A binder for this site on a DUF6794 domain-containing protein from Methylococcaceae faces a mixed surface. Nonpolar side chains lie among acidic and basic ones along its helices, and covering them means displacing water from their polar neighbours too. The binder here is an antibody Fv. All structures and binding effects described are computed, and none is measured.

Target sequence: MAKNWSDLKLELSQPPCSIDQAVERLLLVLNDKNKLVIAALPAENLCDLYHTIGMAIKNAWLHKPDNQLLASCGTSQPDDASSVIISELWQALQP

Starting design: VH: EVTLKESGPALVKPTQTLTLTCTFSGFGRLVRFIGIGWIRQPPGKALEWLANIDFPDDKYYNPSLKNRLTISKDTSKNQVVLTMTNMDPVDTATYYCARVTLGIFGVWGQGTMVTVSS VL: DIQMTQSPSSLSASVGDRVTITCLASEDIDDALAWYQQKPGKAPKLLIYAASPLQSGVPSRFSGSGSGTDYTLTISSLQPEDFATYYCQQGYSNVLTFGGGTKVEIK

Structure prediction before any mutation:
């Protein structure tokens, strides 16, 4: 499963400025199989995504200071912001 | 907590156009990502899929009804509208709207009965 | 269009019985299969999606299995509240289709 996440090309465009924009881009770039895998995770298992999708999110969008996306997530910590974005993505995918 | 409710006429005459509205709430910031589908069920019969509108604005129609159906979404009003032209008595059914995610209908409205007769 | 053939069309069983309903797709749907329960006068309720995951709040006596074209819904110990009609539905193609339904009657 980690291999499928490494193909995400999040860094090719201007970083999203809000949680909504971040979730939008993830919904557009993730394939249906990966979306189903995310949707099927119990809420308590979302930490399984932090080292895969969370790392891609941090590397592409959350590493710079003065980051509007961090502020939108209510935090200055990239790890916290990526977990917020993952939680919002997961909620959007709940059937 | 997500809820959906269908509204529209209970009675339609043959050849008229049916307009159904699905009003949804409880999405918070997720409202712009919501997908909505329409499913109908004639009395005592199986479920039949009609149309979906998915994020970002992808529309899919049952091909047996394609020329009769139009689906649209107004996120600012929390509404999805289905229009079905040239109604016939065989179209008498309960019409449901439901949240659709990846082709899966996870949350359903209560349904609205539409009778097509003279 | 992908046709979904559901069997049996009806069955009668006693409380505590193991009940199995099958759904056959006309082509491989790659686990993109959902199961719904519908009680008389009510909207359908999602039980299982993606062939096997349970929707939140669904009792663990419900399980889904299968792959490719052959899928199964199992109720391990039938309860009085499980009297309902069950539908399968494929979400693989852009044209969604339901099975014809299975009516489960409690003896």
């Amino acid at each position: 499963m980690a291999k499928n996440w490494s193909d995400l090309k999040l860094e090719l465009s201007q970083p999203p400025c809000s949680i909504d924009q971040a979730v939008e881009r993830l919904l557009l770039v993730l394939n249906d199989k990966n979306k189903l895998v995310i949707a099927a995770l119990p809420a308590e298992n979302l930490c399984d995504l932090y080292h895969t999708i969370g790392m891609a999110i941090k590397n592409a969008w959350l590493h710079k200071p003065d980051n509007q996306l961090l502020a939108s997530c209510g935090t200055s910590q990239p790890d916290d912001a990526s977990s917020v974005i993952i939680s919002e993505l997961w909620q959007a995918l709940q059937p | 907590e997500v809820t959906l409710k269908e509204s529209g006429p209970a009675l339609v005459k043959p050849t008229q156009t049916l307009t159904l509205t699905c009003t949804f709430s409880g999405f918070g910031r997720l409202v712009r990502f919501i997908g909505i589908g329409w499913i109908r069920q004639p009395p005592g019969k199986a479920l039949e899929w009609l149309a979906n509108i998915d994020f970002p604005d992808d529309k899919y129609y049952n091909p047996s009804l394609k020329n009769r159906l139009t689906i649209s979404k107004d996120t600012s009003k929390n509404q999805v509208v289905l229009t079905m032209t040239n109604m016939d008595p065989v179209d008498t059914a309960t019409y449901y709207c439901a949240r659709v995610t990846l082709g899966i209908f996870g949350v359903w409205g209560q349904g609205t009965m539409v009778t097509v007769s003279s | 269009d992908i046709q979904m053939t559901q069997s049996p069309s009806s069955l009668s069983a006693s409380v505590g019985d193991r009940v199995t309903i099958t759904c056959l797709a006309s082509e491989d749907i790659d686990d993109a299969l959902a199961w719904y329960q519908q009680k008389p006068g009510k909207a359908p309720k999602l039980l299982i999606y993606a062939a096997s995951p349970l929707q939140s709040g669904v009792p663990s006596r419900f399980s889904g299995s299968g792959s490719g074209t052959d899928y199964t819904l199992t109720i391990s110990s039938l309860q009085p509240e499980d009297f309902a009609t069950y539908y399968c539905q494929q979400g693989y193609s852009n044209v969604l289709t339901f099975g014809g339904g299975t009516k489960v009657e409690i003896k």

Binder residues are marked heavy or light and numbered sequentially along each chain, not by an antibody scheme. Each trial is compared with the baseline, the best design so far.

## Trial 1: heavy P56I

Heavy Pro56, in CDR-H2, rests against target Leu28. Would P56I be a step backward for this binder?

Result: No, it is a predicted step forward and becomes the baseline. Isoleucine keeps the same partner, while light Leu46 loses contact with target Pro95. The branched side chain may fit the leucine better, or removing proline may relax the loop.

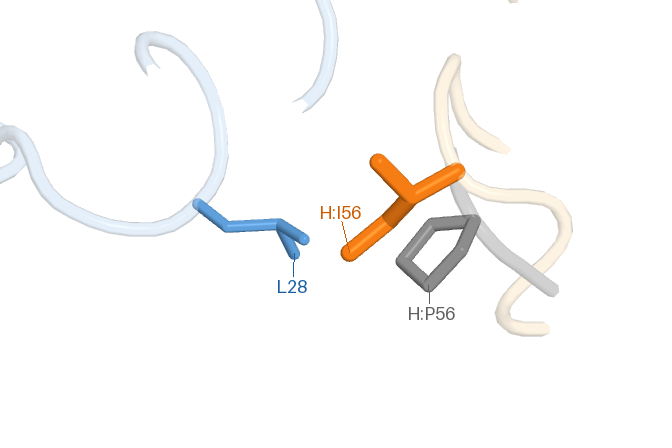
Heavy P56I beside target Leu28, with the old side chain gray, the new one orange and target residues blue. Only one of the repeated predictions is pictured each time, with dashes for its possible hydrogen bonds; the text goes by what most predictions agree on, which may be fewer bonds.

## Trial 2: heavy T101Y

In CDR-H3, heavy Thr101 touches target Leu93 and hydrogen-bonds to the backbone of target Gln94. Is the interaction likely to be reinforced by T101Y?

Result: No, it is predicted to be undermined, so threonine stays. Tyrosine meets target Lys35 and Leu93 but lacks the hydrogen bond. Elsewhere, contacts form with target Asp20 and Asp32, and light Ala50 leaves target Leu36. The ring may be too bulky here.

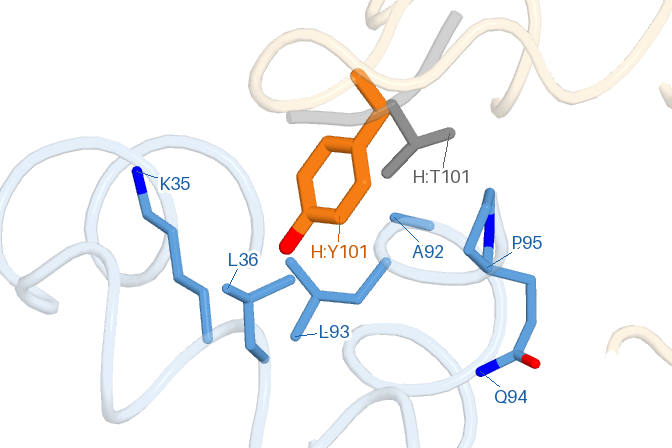
Heavy T101Y near target Lys35, Leu93 and Gln94.

## Trial 3: heavy R29Y

Heavy Arg29, in CDR-H1, forms a salt bridge with target Glu88. Should R29Y be avoided?

Result: Yes, predicted binding drops, and the baseline stands. Tyrosine touches target Ile19 instead, and light Pro53 parts from target Ala40. The new nonpolar contact apparently cannot repay the lost charge pair.

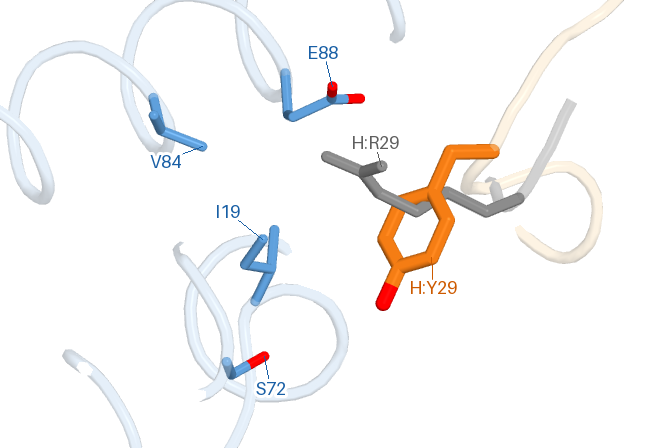
Heavy R29Y with target Ile19 and Glu88.

## Trial 4: heavy T101W

Tryptophan replaces heavy Thr101, which contacts target Leu93 and the target's Gln94 backbone. If we swap in T101W, does the binder hold on any differently?

Result: Yes, its predicted hold weakens, and the mutation is dropped. Tryptophan lies against target Leu27 and Leu93 without the hydrogen bond. Heavy Arg29 gains a salt bridge to target Asp20, but heavy Ile104 and light Tyr49 lose contact with target Pro95 and Ala40, respectively. Both aromatic replacements seem to disturb the surrounding fit.

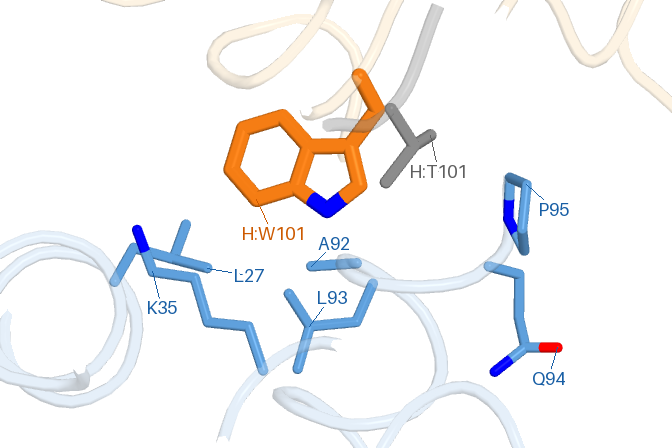
Heavy T101W near target Leu27, Leu93 and Gln94.

## Trial 5: heavy R32P

Heavy Arg32, in CDR-H1, makes a salt bridge to target Glu24. R32P: good idea or bad idea for binding?

Result: Bad idea; predicted binding falls sharply, so arginine stays. No reliable bound structure emerges. Proline removes the charge and restricts the backbone, and either effect could be responsible.

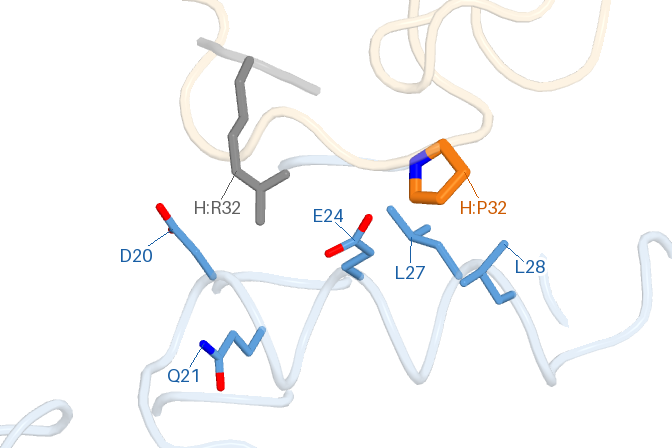
Heavy R32P laid onto the baseline pose, near target Asp20 and Glu24.

## Trial 6: heavy F33K

Heavy Phe33, in CDR-H1, lies across target Asp20, Val23, Glu24 and Leu27. Would F33K be a step backward?

Result: Yes, predicted binding worsens greatly, and the baseline is unchanged. The variant cannot be placed on the target with confidence. Although lysine complements the nearby acids in charge, this helix face probably needs a broad nonpolar ring to cover it.

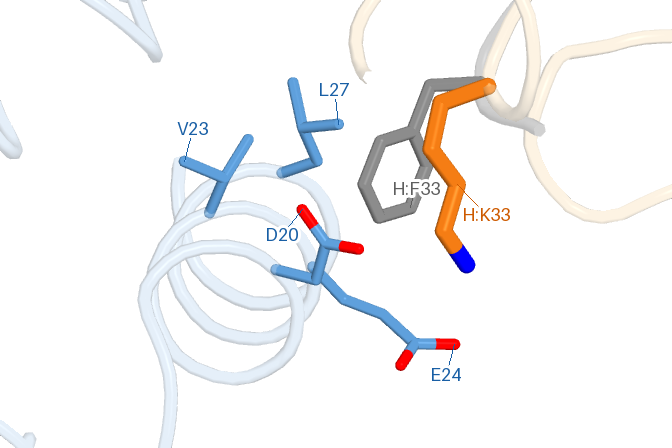
Heavy F33K overlaid on the baseline pose, with target Asp20, Val23, Glu24 and Leu27.

## Trial 7: heavy R99Y

Heavy Arg99, in CDR-H3, hydrogen-bonds to the target backbone at Gln91, Ala92 and Gln94. Is R99Y likely to reinforce the interaction?

Result: No, it is predicted to undermine it severely and is set aside. The modelled complex is uncertain. Arginine can donate hydrogen bonds to several carbonyls where a helix ends, which tyrosine's hydroxyl is unlikely to match.

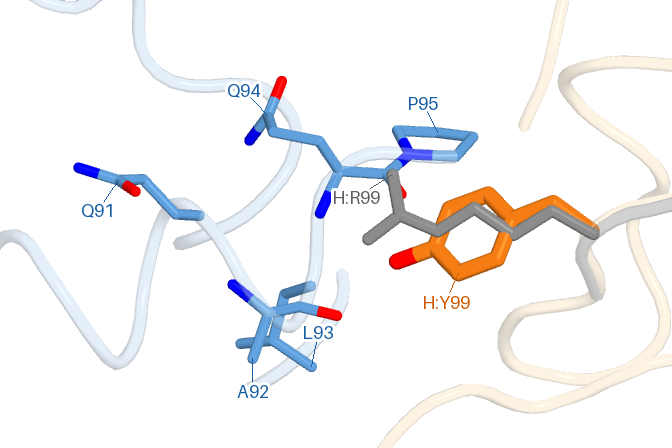
Heavy R99Y laid onto the baseline pose, near target Gln91, Ala92 and Gln94.

## Trial 8: heavy G106L

Heavy Gly106, in CDR-H3, only grazes target Pro95. Should G106L be avoided?

Result: Yes, computed binding drops steeply, so glycine remains. No dependable binding arrangement is found. Leucine may crowd the end of the target chain, or the loop may need a backbone shape that favors glycine.

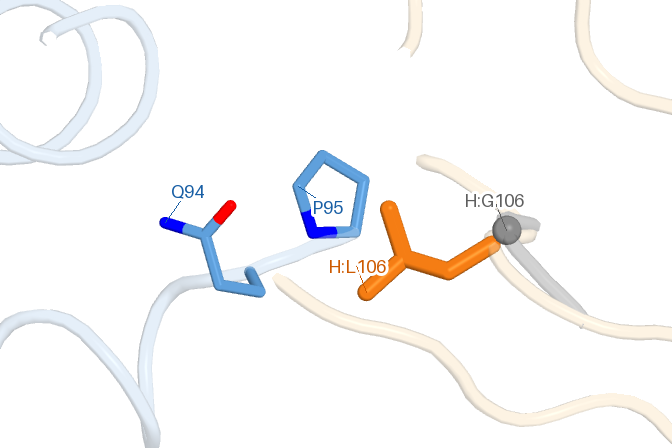
Heavy G106L overlaid on the baseline pose, beside target Gln94 and Pro95.

## Trial 9: heavy R99S

Serine replaces heavy Arg99, the partner of the target backbone at Gln91, Ala92 and Gln94. With R99S swapped in, does the binder hold on any differently?

Result: Yes, it is predicted to hold far less well, and the baseline stands. Its position on the target is unresolved. Serine can donate a hydrogen bond but is probably too short to reach these partners.

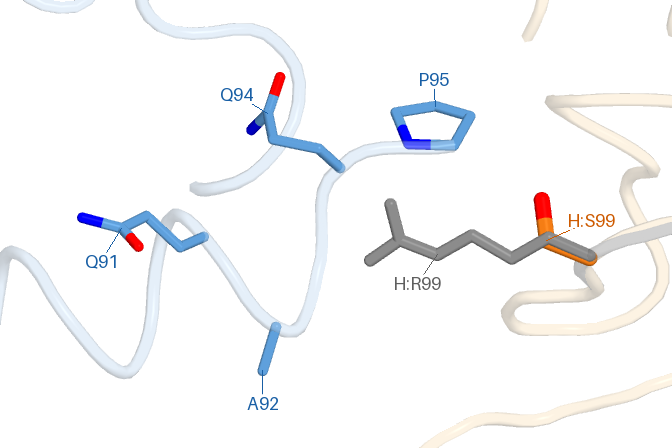
Heavy R99S laid onto the baseline pose, with target Gln91, Ala92 and Gln94.

## Trial 10: heavy G106E

Glutamate replaces heavy Gly106, which brushes target Pro95. G106E: good idea or bad idea?

Result: Bad idea; expected binding is much weaker, and glycine is kept. There is no trustworthy complex to inspect. Since nonpolar and acidic replacements fare alike, space or backbone shape seems to matter more than polarity.

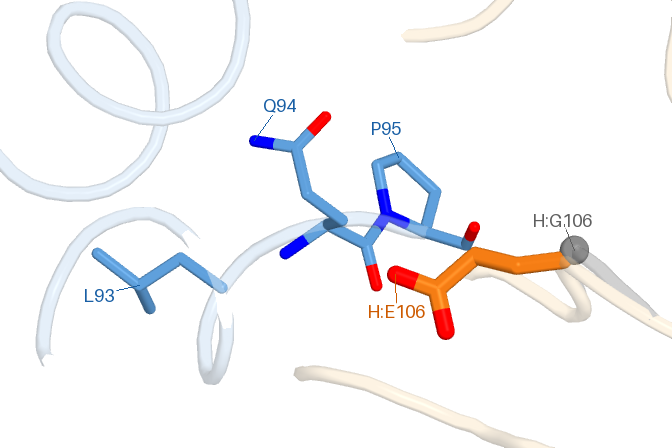
Heavy G106E overlaid on the baseline pose, near target Leu93, Gln94 and Pro95.

## Trial 11: light Y49K

Light Tyr49, a framework residue, hydrogen-bonds to the backbone of target Ala39 and leans on target Ala40 and Pro95. Would Y49K be a step backward?

Result: Yes, modelled binding worsens greatly, so tyrosine stays. The new contacts cannot be assigned reliably. A flexible, charged lysine probably cannot replace both the flat ring and its well-placed hydroxyl.

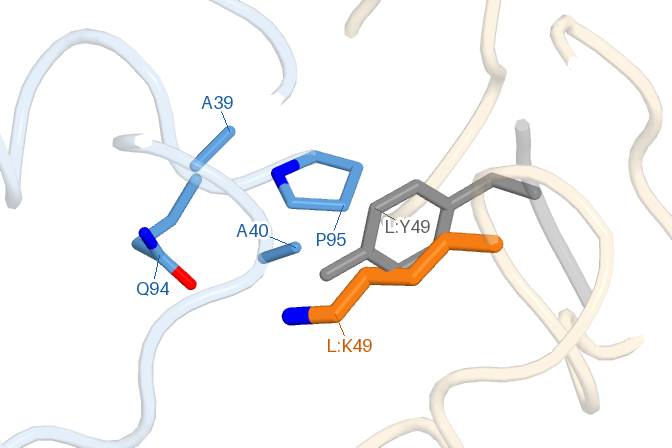
Light Y49K with target Ala39, Ala40 and Pro95.

## Trial 12: heavy R99T

Threonine replaces heavy Arg99, which bonds to the target's Gln91, Ala92 and Gln94 backbone. Is the interaction likely to be reinforced by R99T?

Result: No, it is predicted to be badly undermined, and arginine is retained. No convincing bound structure appears. Tyrosine, serine and threonine together suggest that a hydroxyl cannot supply arginine's combination of reach, charge and hydrogen bonding.

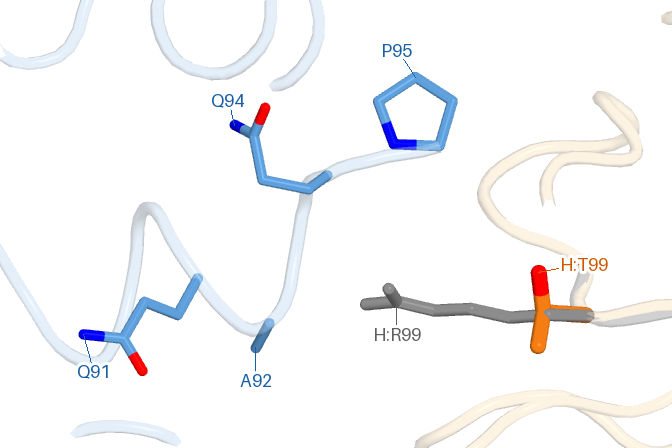
Heavy R99T laid onto the baseline pose, beside target Gln91, Ala92 and Gln94.

## Trial 13: heavy L102V

Heavy Leu102, in CDR-H3, sits against target Lys35 and Leu36. Should L102V be avoided?

Result: No, it boosts predicted binding and joins the baseline. Valine keeps both partners and adds target Asp32. Heavy Arg32, light Asp30 and light Tyr49 settle against target Asp20, Lys33 and Ala39, respectively, while heavy Ile104 leaves target Pro95. The shorter side chain may let the surfaces draw closer.

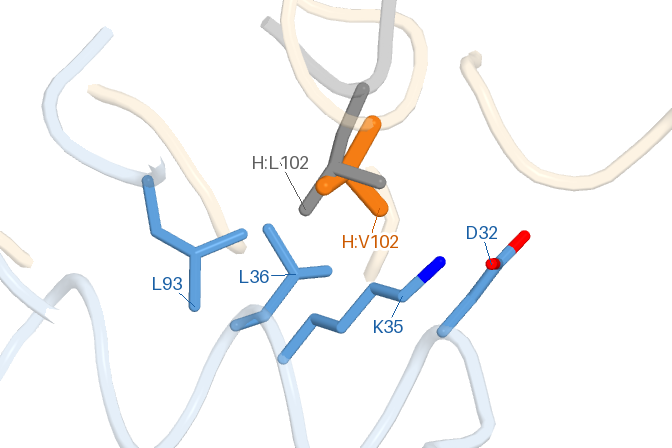
Heavy L102V with target Asp32, Lys35 and Leu36.

## Trial 14: light D31Y

Light Asp31, in CDR-L1, has no consistent contact with the target. If we swap in D31Y, does the binder hold on any differently?

Result: Not really; predicted binding is about the same, and the mutation is not carried forward. Tyrosine finds no lasting partner either, which probably explains the tolerance.

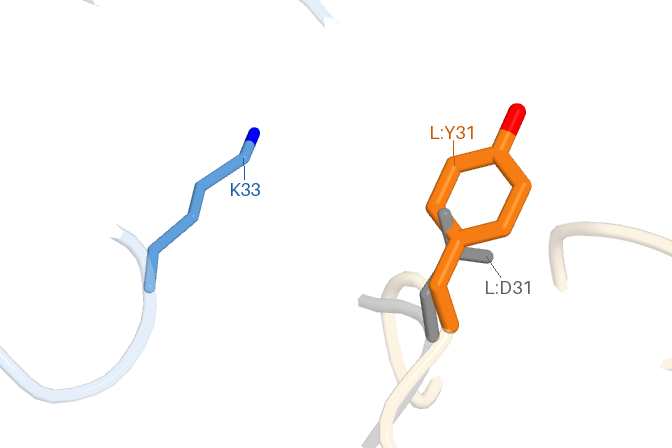
Light D31Y with target Lys33.

## Trial 15: light D30Y

Light Asp30, also in CDR-L1, lies against target Lys33 and forms a salt bridge with it. D30Y: good idea or bad idea?

Result: Bad idea; predicted affinity falls sharply, so aspartate stays. The variant's placement is too uncertain to show new contacts. Losing the negative charge opposite the lysine is a likely cause, though added bulk could contribute.

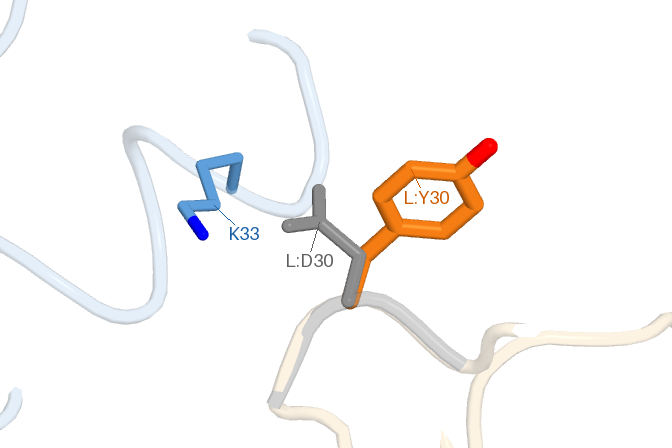
Light D30Y overlaid on the baseline pose, beside target Lys33.

## The resulting design

The best design carries heavy P56I and heavy L102V, and it is predicted to bind far better than the start, with a confidently modelled interface.

Final design: VH: EVTLKESGPALVKPTQTLTLTCTFSGFGRLVRFIGIGWIRQPPGKALEWLANIDFIDDKYYNPSLKNRLTISKDTSKNQVVLTMTNMDPVDTATYYCARVTVGIFGVWGQGTMVTVSS VL: DIQMTQSPSSLSASVGDRVTITCLASEDIDDALAWYQQKPGKAPKLLIYAASPLQSGVPSRFSGSGSGTDYTLTISSLQPEDFATYYCQQGYSNVLTFGGGTKVEIK

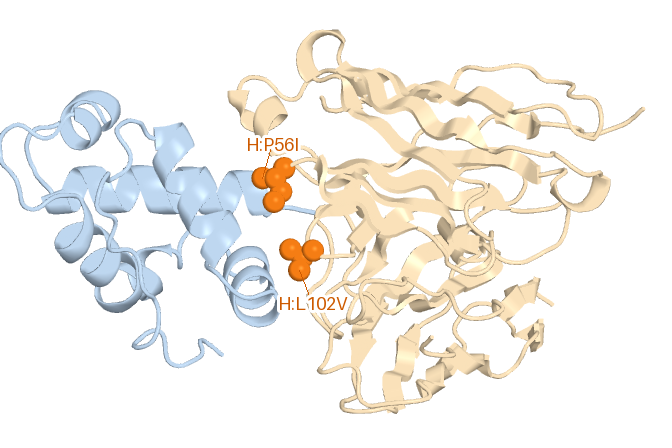
The whole final complex, with the target pale blue, the binder pale orange and the side chains of heavy P56I and L102V as orange spheres.

## What this target wants

The predictions favor nonpolar cover for the target's helices: an aromatic heavy Phe33 over target Val23 and Leu27, a branched heavy Ile56 on target Leu28, and a compact heavy Val102 by target Lys35 and Leu36. They also favor matched charges, with heavy Arg29, heavy Arg32 and light Asp30 facing target Glu88, Glu24 and Lys33, respectively. Among the side chains tried, heavy Arg99 and light Tyr49 best serve the target's exposed backbone.

The same predictions argue against aromatic bulk at heavy Thr101, larger residues at heavy Gly106, and lysine in place of heavy Phe33 or light Tyr49. They also discourage trading heavy Arg99 or any of the salt-bridging residues for a neutral side chain.